Designing an antibody against the S1 domain of ribonuclease R

How can a binder cover a surface that mixes exposed aromatic rings with charged side chains? Burying a ring is usually favorable, but burying a charge without a partner is costly. The S1 motif domain of Mycoplasma pneumoniae ribonuclease R poses this problem, with phenylalanines on its strands and loops lying among basic, acidic and small polar residues. All structures and outcomes here come from computer prediction, not from experiment.

Target sequence: GQTFHGFISAITSFGIFMRMDENNFDGLIKITSIPEDFFVFEKDRMVLRGKRTNKVFRIGDRLTAKLTEIDTVQKRAILTLV

Starting antibody Fv: VH: QVQLVQSGAEVKKPGSSVKVSCKASGGDFGNYAYSWVRQAPGQGLEWMGWIYPATGFANYAQKFQGRVIITADESSNTAYMELNSLKSEDTAVYYCAKEGEFEDDDGGITFLFPLEIWGQGTMVTVSS VL: DIVLTQTPLSLPVSLGDQASISCRSSQSILTIDDVTGLHWYLQKPGQSPKLLIYKTSDRFSGVPDRFSGSGSGTDFTLKISRVEAEDLGVYFCSQLSDDLIWTFGAGTKLELK

Predicted complex (target, then binder):
Amino acid sequence: GQTFHGFISAITSFGIFMRMDENNFDGLIKITSIPEDFFVFEKDRMVLRGKRTNKVFRIGDRLTAKLTEIDTVQKRAILTLV
Amino acid sequence: QVQLVQSGAEVKKPGSSVKVSCKASGGDFGNYAYSWVRQAPGQGLEWMGWIYPATGFANYAQKFQGRVIITADESSNTAYMELNSLKSEDTAVYYCAKEGEFEDDDGGITFLFPLEIWGQGTMVTVSS
Amino acid sequence: DIVLTQTPLSLPVSLGDQASISCRSSQSILTIDDVTGLHWYLQKPGQSPKLLIYKTSDRFSGVPDRFSGSGSGTDFTLKISRVEAEDLGVYFCSQLSDDLIWTFGAGTKLELK
């Protein structure tokens, strides 16, 4: 449940990686955890675009997210957008 | 079109490990998820996990957590699945499979598409 | 985890028959138009599985129109209007969970009487 701040470090077909300011690790925001929209990965532009809302996630964008799970095998956090 | 070519059949003893390779030909290797799915003789399909090579992120089925390691090498366009502490019930054909691609007008892919392209399978036999 | 239950497990047919295969999920499978949903694969003897139907009802490239998929929520169906010899094999339903985990049904073997 802890809240983190950071920027998008990578865009993939399955979600967004956020580099957290607090610990300098990457956390994953799964595409399936973003409510009330359907996102497409535009790989030539390296963005995720919401088809319903036209919201666009780009590398470098600032985000706020909360921790929902720690993957100890991959040493990565699973996050959800706030 | 991408093709997936897997390493050859293996015979292993209980307690050992196996590492199966899956070489992708053509296209962009790093920006797609690659799954490993196994099928014991006469049985159904059992998904083990996937990897996204560009980030190195792997996701695993709970059953295999701690025993399977899925990796990828972008320089050789090859994904790998290593299964440790083998038992006789691990005897199966192991498939790699690539998520599908649907390009819209802007050249993007729309989502994790179902497993479109499958390798030929690698038989792993675990016996004493 | 979502469990997919296929019925029947074995479906004996004559060539030319209509065939219907059911897949029921333990949880509702949500679709937002065209992203997720239930998928179907056919595995012919000695071959790797091949994608047949995706997103519940869309036929993959090269799949004949005698195959149709339908359903919503927890109940999904694959129908073959006129079975041909090339259609014989094992059919699997599959879906991607919110945790980005693939699951498969146990399979339905379509075979000659």
């Amino acid at each position: 449940g802890q809240t983190f701040h950071g920027f998008i470090s990578a865009i993939t077909s399955f979600g967004i990686f956020m580099r957290m300011d607090e610990n300098n690790f990457d956390g994953l925001i799964k595409i399936t955890s973003i409510p009330e929209d359907f996102f497409v990965f535009e790989k030539d532009r390296m963005v995720l675009r919401g088809k319903r809302t036209n919201k666009v996630f780009r590398i470098g964008d600032r985000l706020t997210a909360k921790l929902t799970e720690i993957d100890t095998v991959q040493k990565r956090a699973i996050l959800t957008l706030v | 079109q991408v093709q997936l070519v897997q390493s050859g059949a293996e015979v292993k003893k209980p307690g050992s490990s196996v590492k199966v390779s899956c070489k992708a030909s053509g296209g962009d290797f790093g920006n797609y998820a690659y799954s490993w799915v196994r099928q014991a003789p006469g049985q159904g399909l059992e998904w083990m996990g996937w990897i996204y090579p560009a980030t190195g992120f792997a996701n695993y089925a709970q059953k295999f957590q701690g025993r399977v390691i899925i990796t990828a090498d972008e320089s050789s366009n090859t994904a790998y699945m290593e299964l440790n502490s083998l038992k006789s019930e691990d005897t199966a054909v192991y498939y790699c499979a690539k998520e599908g691609e649907f390009e819209d007008d802007d050249g993007g892919i729309t989502f994790l598409f179902p497993l479109e392209i499958w390798g030929q399978g690698t038989m792993v036999t675990v016996s004493s | 985890d979502i469990v997919l239950t296929q019925t029947p497990l074995s479906l004996p047919v004559s060539l030319g028959d209509q065939a219907s295969i059911s897949c029921r999920s333990s949880q509702s499978i949500l679709t937002i138009d065209d992203v997720t949903g239930l998928h179907w694969y056919l595995q012919k003897p000695g071959q790797s599985p091949k994608l047949l139907i995706y997103k519940t009802s869309d036929r993959f490239s090269g799949v004949p129109d005698r195959f149709s998929g339908s359903g919503s929520g927890t109940d999904f169906t694959l129908k073959i209007s006129r079975v041909e010899a090339e259609d014989l094999g094992v059919y699997f339903c599959s879906q991607l969970s919110d945790d980005l985990i693939w699951t498969f049904g146990a399979g339905t073997k379509l075979e000659l009487k």

Numbering runs sequentially along each chain. Antibody residues carry the label VH or VL, and unlabeled residues belong to the target.

In the starting model, CDR-H2 lies against target F14 and F17, CDR-H3 reaches F41, I31 and T32, CDR-L1 meets F38, and CDR-L3 meets F14, K30 and T32. Each variant is built on the running best and compared with it.

1. VH G108→N with VL V35→S is expected to hurt binding. The asparagine rests against target V40, where glycine only grazed F41 and E42, but the serine gives up the valine's contact with F38. Losing nonpolar cover on that ring is a plausible cost, although the two changes cannot be separated. The starting design remains the running best.

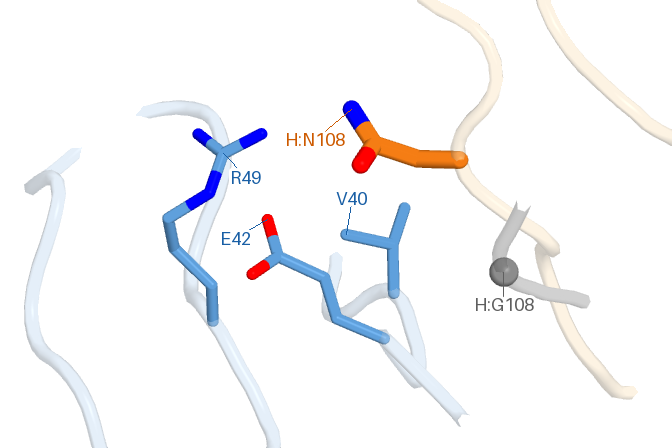
VH G108→N near target V40, E42 and R49, with the old side chain gray, the new one orange and target residues blue, as in all the close-ups. Only one of the repeated predictions is pictured each time, with dashes for its possible hydrogen bonds; some don't hold up in repeat predictions, and the text doesn't count them.

2. With VH D28→Y and VH D106→E, predicted binding is greatly reduced. The tyrosine has no stable partner, where aspartate brushed target K43. The glutamate replaces an unfavorable approach to E42 with a salt bridge to K51, which looks like a gain. The contacts do not explain the loss, and neither change is kept.

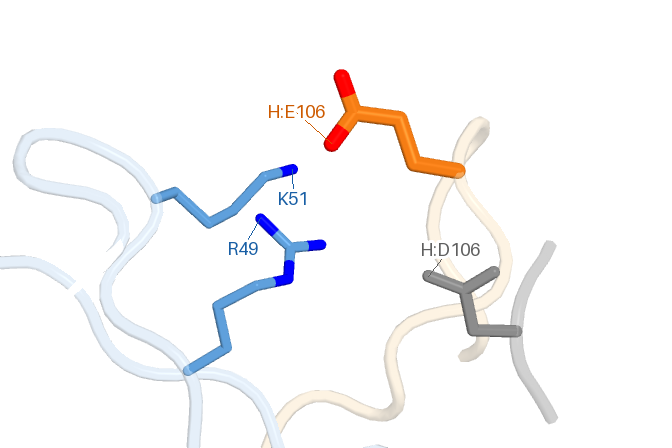
VH D106→E with target R49 and K51.

3. VL I32→V is predicted to be neutral. Valine is one carbon smaller but still lies against target F38, so that carbon seems to add little. Elsewhere, VH Y52 loses its hydrogen bond to the S13 backbone without an evident net penalty. The running best keeps isoleucine.

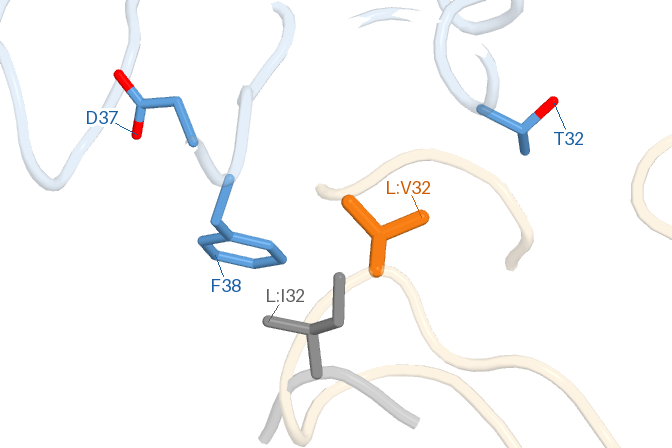
VL I32→V with target T32, D37 and F38.

4. VH W50→Y plus VH Y52→Q is expected to hurt badly. Both original rings press on target F14, and VH Y52 also contacts T12 and the S13 backbone. The variant cannot be placed on the target with confidence, so its contacts are unknown. Shrinking one ring and removing the other may leave this patch poorly covered. Both changes are dropped.

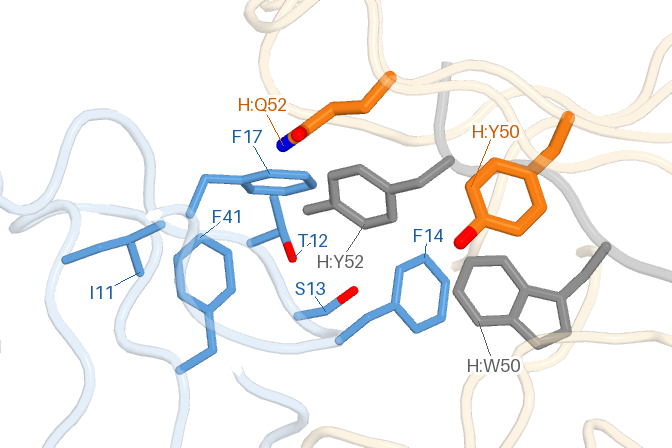
VH Y52→Q and VH W50→Y, with target T12, S13, F14 and F17.

5. For VH D28→Q with VH F57→Q, predicted binding is reduced. VH Q28 gains a hydrogen bond to target K43. VH Q57 still meets F14 and F17 and hydrogen-bonds to R76, but it loses the phenylalanine's packing against L28 and R76, and the antibody shifts. New polar bonds apparently do not make up for a broad ring surface, though the pair shares the result. Neither is kept.

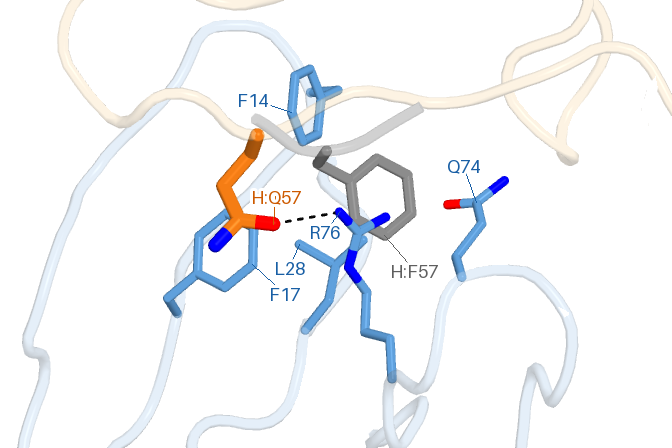
VH F57→Q among target F14, F17, L28, Q74 and R76.

6. Four VH changes, Y52→E, G56→N, G107→V and L112→R, are together predicted to be strongly deleterious. VH E52 hydrogen-bonds to target S13 but lacks the tyrosine's packing on T12 and F14. The other three new residues touch the target faintly or not at all. The pose moves, and VH F57 leaves L28 and R76. Putting charges near a largely nonpolar patch may be the problem, but no single change can be blamed. The set is discarded.

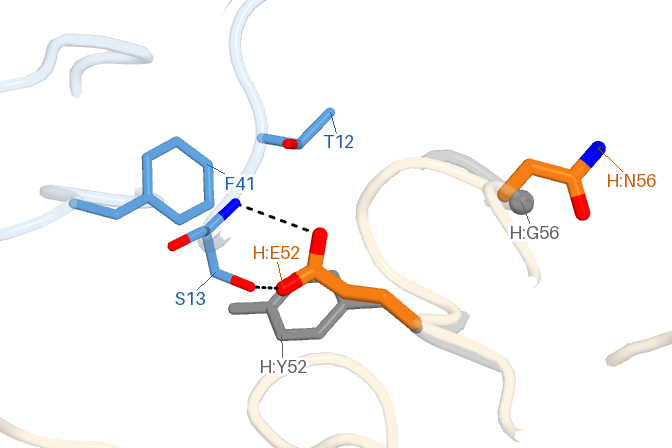
VH Y52→E and VH G56→N, with target T12, S13 and F41.

7. Combining VH Y32→T with VL D34→S, VL D99→W and VL L100→V greatly reduces predicted binding. No reliable pose emerges. In the running best, VH Y32 hydrogen-bonds to target K43, VL D34 grazes F38 and K51, VL D99 pairs with K30, and VL L100 lies against F14 and K30. Tryptophan cannot form that salt bridge and valine has less reach than leucine, so disruption around K30 is one possible cause. None is carried forward.

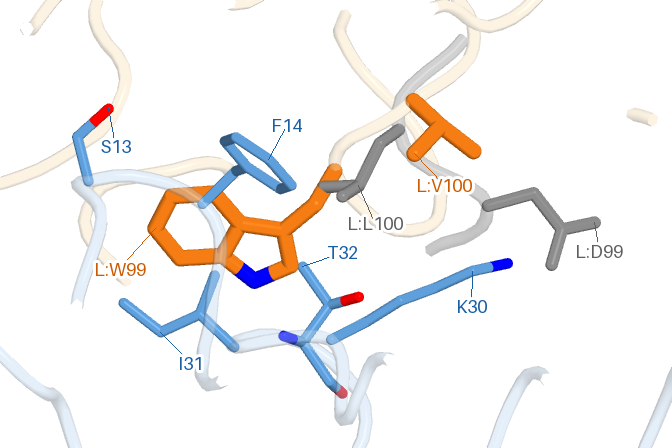
VL D99→W and VL L100→V, laid onto the earlier design's pose near target F14 and K30.

8. VH T55→V is expected to help. Both residues sit against target F17 and have nearly the same shape, but valine has a methyl group in place of the hydroxyl, which probably suits the aromatic surface better. Elsewhere, VH D106 and VL D33 gain salt bridges to K51, while two hydrogen bonds to S13 disappear. This variant becomes the running best.

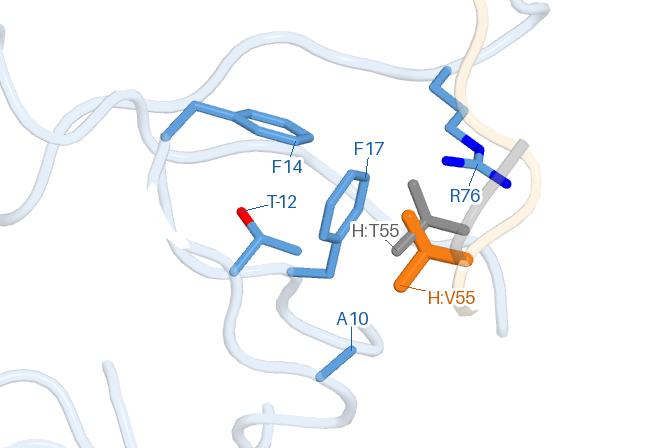
VH T55→V with target A10, T12, F14 and F17.

9. VH F111→Y leaves predicted binding unchanged. The ring still contacts target F14, I31 and T32 and now also reaches S13, while contacts with K43 and F38 lapse elsewhere. The site seems to accept the added hydroxyl without rewarding it, and phenylalanine stays.

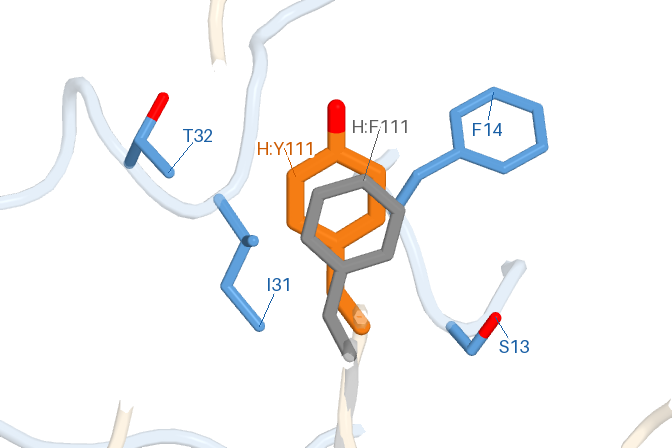
VH F111→Y with target S13, F14, I31 and T32.

10. VL I32→V together with VL L100→D is predicted to be strongly deleterious. Valine keeps the contact with target F38 and was neutral alone in variant 3, which points to the aspartate. It abandons the leucine's packing on F14 and only brushes K30, forming no salt bridge. VH F111 also loses its hold on F14, I31 and T32. The position appears to need nonpolar bulk despite the nearby lysine, and the pair is dropped.

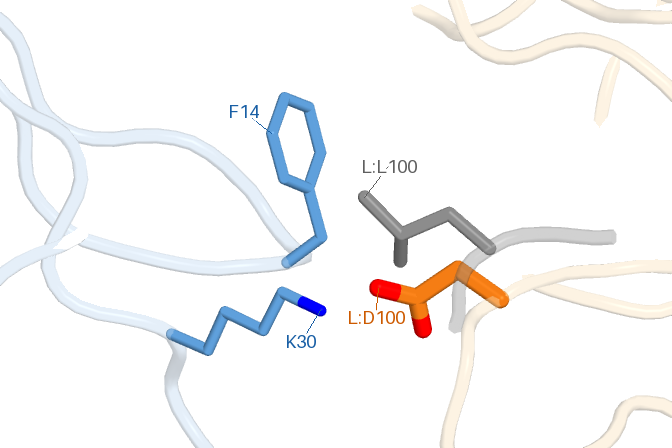
VL L100→D beside target F14 and K30.

11. With VH G108→P, predicted binding is unchanged. Proline settles against target V40, which glycine hardly reached, but neighboring VH I109 loses its backbone hydrogen bond with F41. The gain and loss may offset each other. Proline is not adopted.

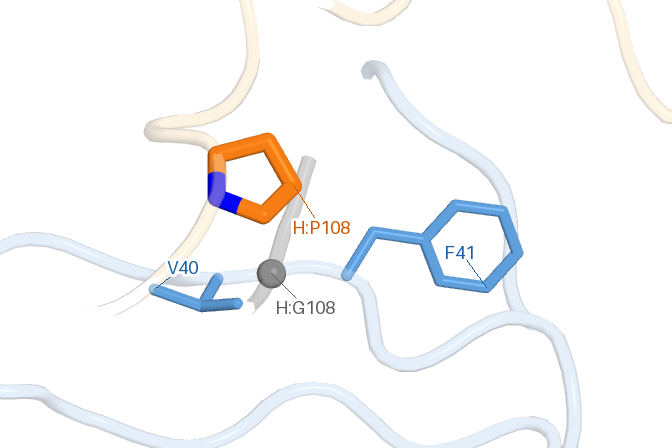
VH G108→P with target V40 and F41.

12. VH I109→V plus VL D33→S is expected to make little difference. The valine preserves the backbone hydrogen bond with target F41 but no longer packs against it. The serine loses the aspartate's salt bridge to K51 and most of its contact with F38. These side-chain contacts look dispensable here, perhaps because exposed salt bridges compete with water and the backbone bond survives. The running best stands.

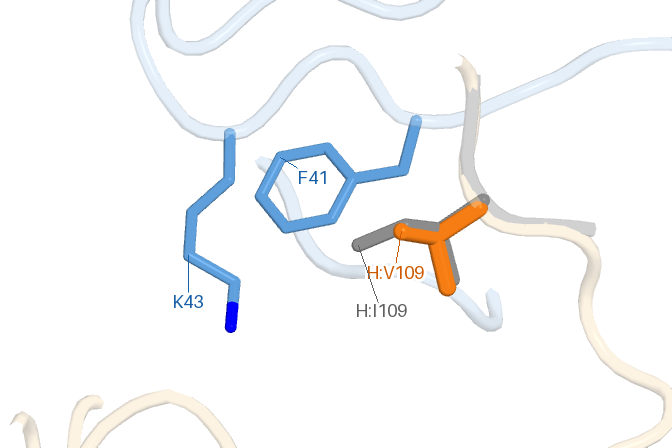
VH I109→V with target F41 and K43.

13. VH V55→W with VH A58→L is expected to hurt substantially. Tryptophan lies against target A10 and I59 instead of F17. VH L58 makes a backbone hydrogen bond to R76, where alanine grazed Q74. The antibody shifts, pulling VH F57 from L28 and VH F111 from F14. The indole may be too large for the valine's place, although the leucine could also contribute. Both are rejected.

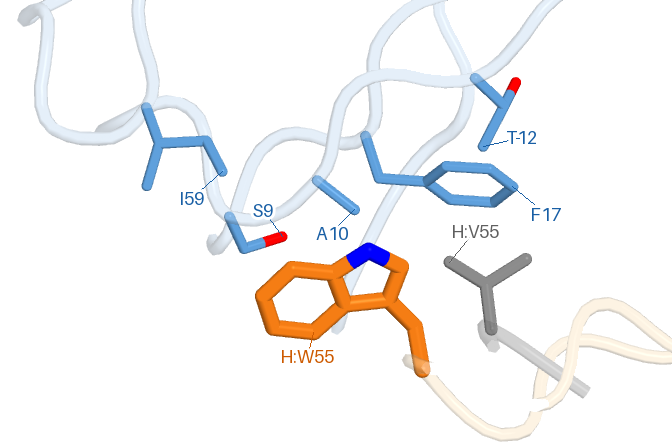
VH V55→W with target A10, T12, F17 and I59.

14. The combination of VH Y32→H, VH G108→T, VH F113→S and VL G37→F is predicted to be neutral. Histidine loses the tyrosine's contact with target K43, while threonine gains one with V40. VH position 113 only grazes S13 either way, and VL position 37 stays clear of the target. VH L112 takes up contact with F14 as VH F111 lets go. Small effects may cancel, and nothing is retained.

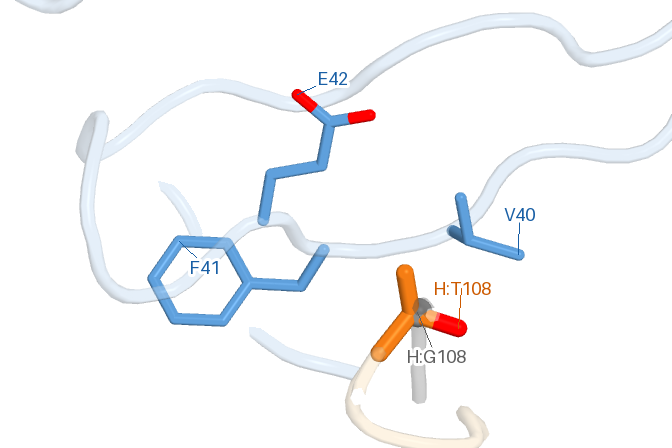
VH G108→T with target V40, F41 and E42.

15. With VL L30→F and VL I32→Y, predicted binding is improved. The phenylalanine rests on target T32, which leucine scarcely reached. The tyrosine keeps the F38 contact, extends to I31 and T32, and hydrogen-bonds to the F39 backbone. The larger rings probably fill space that the aliphatic residues left open, with the hydroxyl finding a polar partner. Their separate shares are unknown, and both enter the running best.

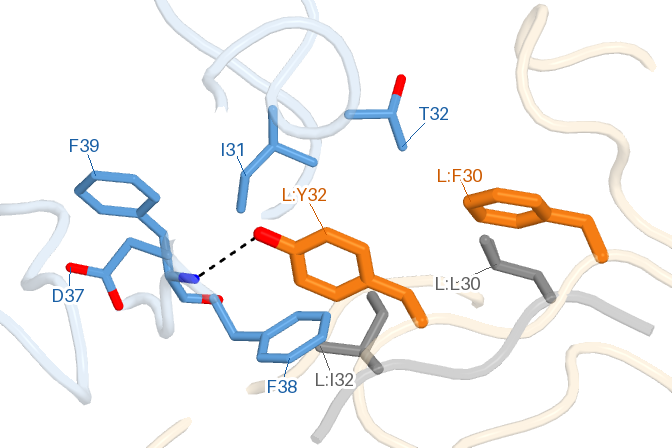
VL I32→Y and VL L30→F with target I31, T32, F38 and F39.

16. VH Y52→Q, this time alone, is predicted to be deleterious. Glutamine still meets target T12 and F17 but not F14, and elsewhere VH E101 loses contact with F41. A flexible, polar amide is probably a poor substitute for a flat ring on this surface, consistent with variants 4 and 6. The change is not kept.

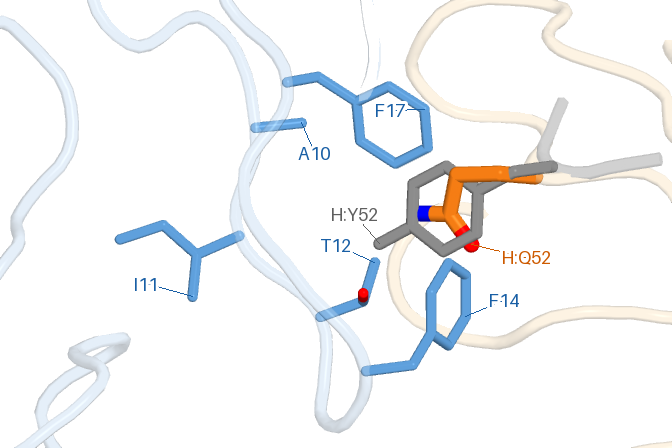
VH Y52→Q with target T12, F14 and F17.

17. For VL D98→Y, predicted binding is about the same. Aspartate and tyrosine both merely skim target K30 and T32. A ring presumably adds little where it finds no surface to cover, and the running best keeps aspartate.

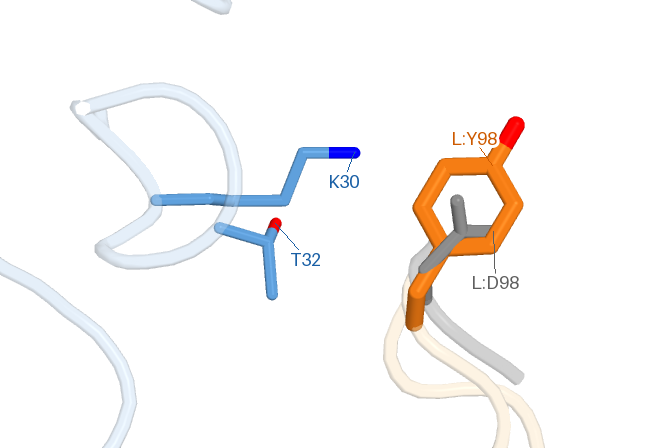
VL D98→Y near target K30 and T32.

18. VH Y52→F, VH G108→T, VH L112→A and VL T56→V are together expected to help. VH F52 packs against target T12 and F17, and VH T108 adds a contact with V40. The other two positions have no stable target contact before or after. Phenylalanine loses the F14 contact just as glutamine did in variant 16, so ring character may matter more here than that particular contact. No change can be credited alone, and all four are carried forward.

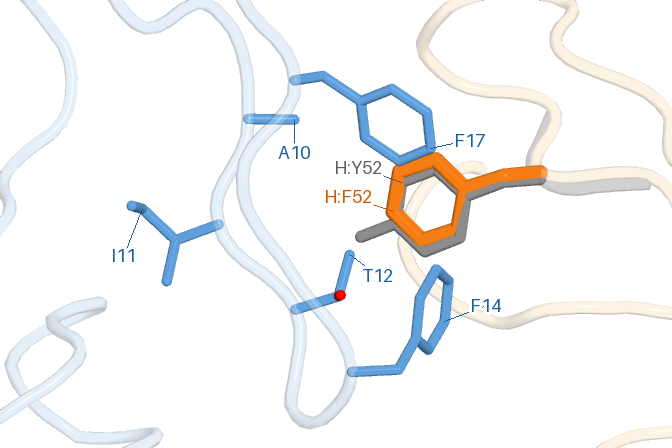
VH Y52→F with target T12, F14 and F17.

Variant 18 is the best design overall, with a confidently modelled interface and far better predicted binding than the start. It carries VH Y52→F, T55→V, G108→T and L112→A, along with VL L30→F, I32→Y and T56→V.

Final design: VH: QVQLVQSGAEVKKPGSSVKVSCKASGGDFGNYAYSWVRQAPGQGLEWMGWIFPAVGFANYAQKFQGRVIITADESSNTAYMELNSLKSEDTAVYYCAKEGEFEDDDGTITFAFPLEIWGQGTMVTVSS VL: DIVLTQTPLSLPVSLGDQASISCRSSQSIFTYDDVTGLHWYLQKPGQSPKLLIYKVSDRFSGVPDRFSGSGSGTDFTLKISRVEAEDLGVYFCSQLSDDLIWTFGAGTKLELK

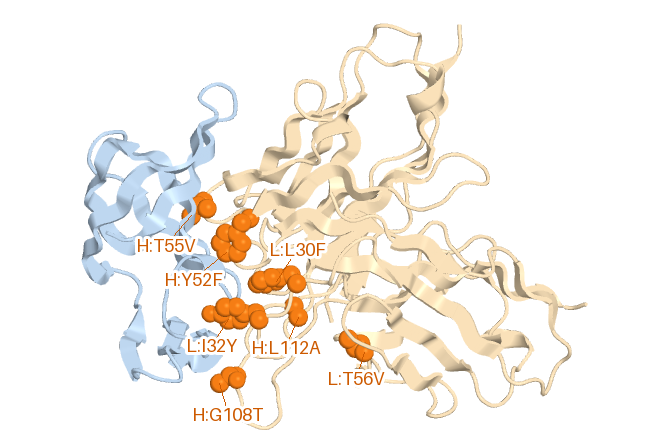
The whole final complex, with the target pale blue, the antibody pale orange and side chains that differ from the start as orange spheres.

On this target, the predictions favor well-fitted nonpolar cover for the exposed phenylalanines. Around target F14 and F17, that means a ring at VH 52, a compact hydrophobic residue at VH 55 and, as far as combined changes can show, VH W50, VH F57 and leucine at VL 100. Around I31, T32 and F38, they favor the pair VL F30 and VL Y32, whose hydroxyl can bond to the target backbone, with phenylalanine or tyrosine at VH 111. The best model also retains the salt bridge from VL D99 to K30 and the backbone bond from VH I109 to F41, although neither is tested cleanly. VH 108 and VL 98 appear more permissive.

The predictions argue against polar or charged replacements at VH 52, VH 57 and VL 100, and probably against a very large residue at VH 55. They give little reason to chase extra hydrogen bonds or salt bridges, especially at the expense of packing on the target's rings.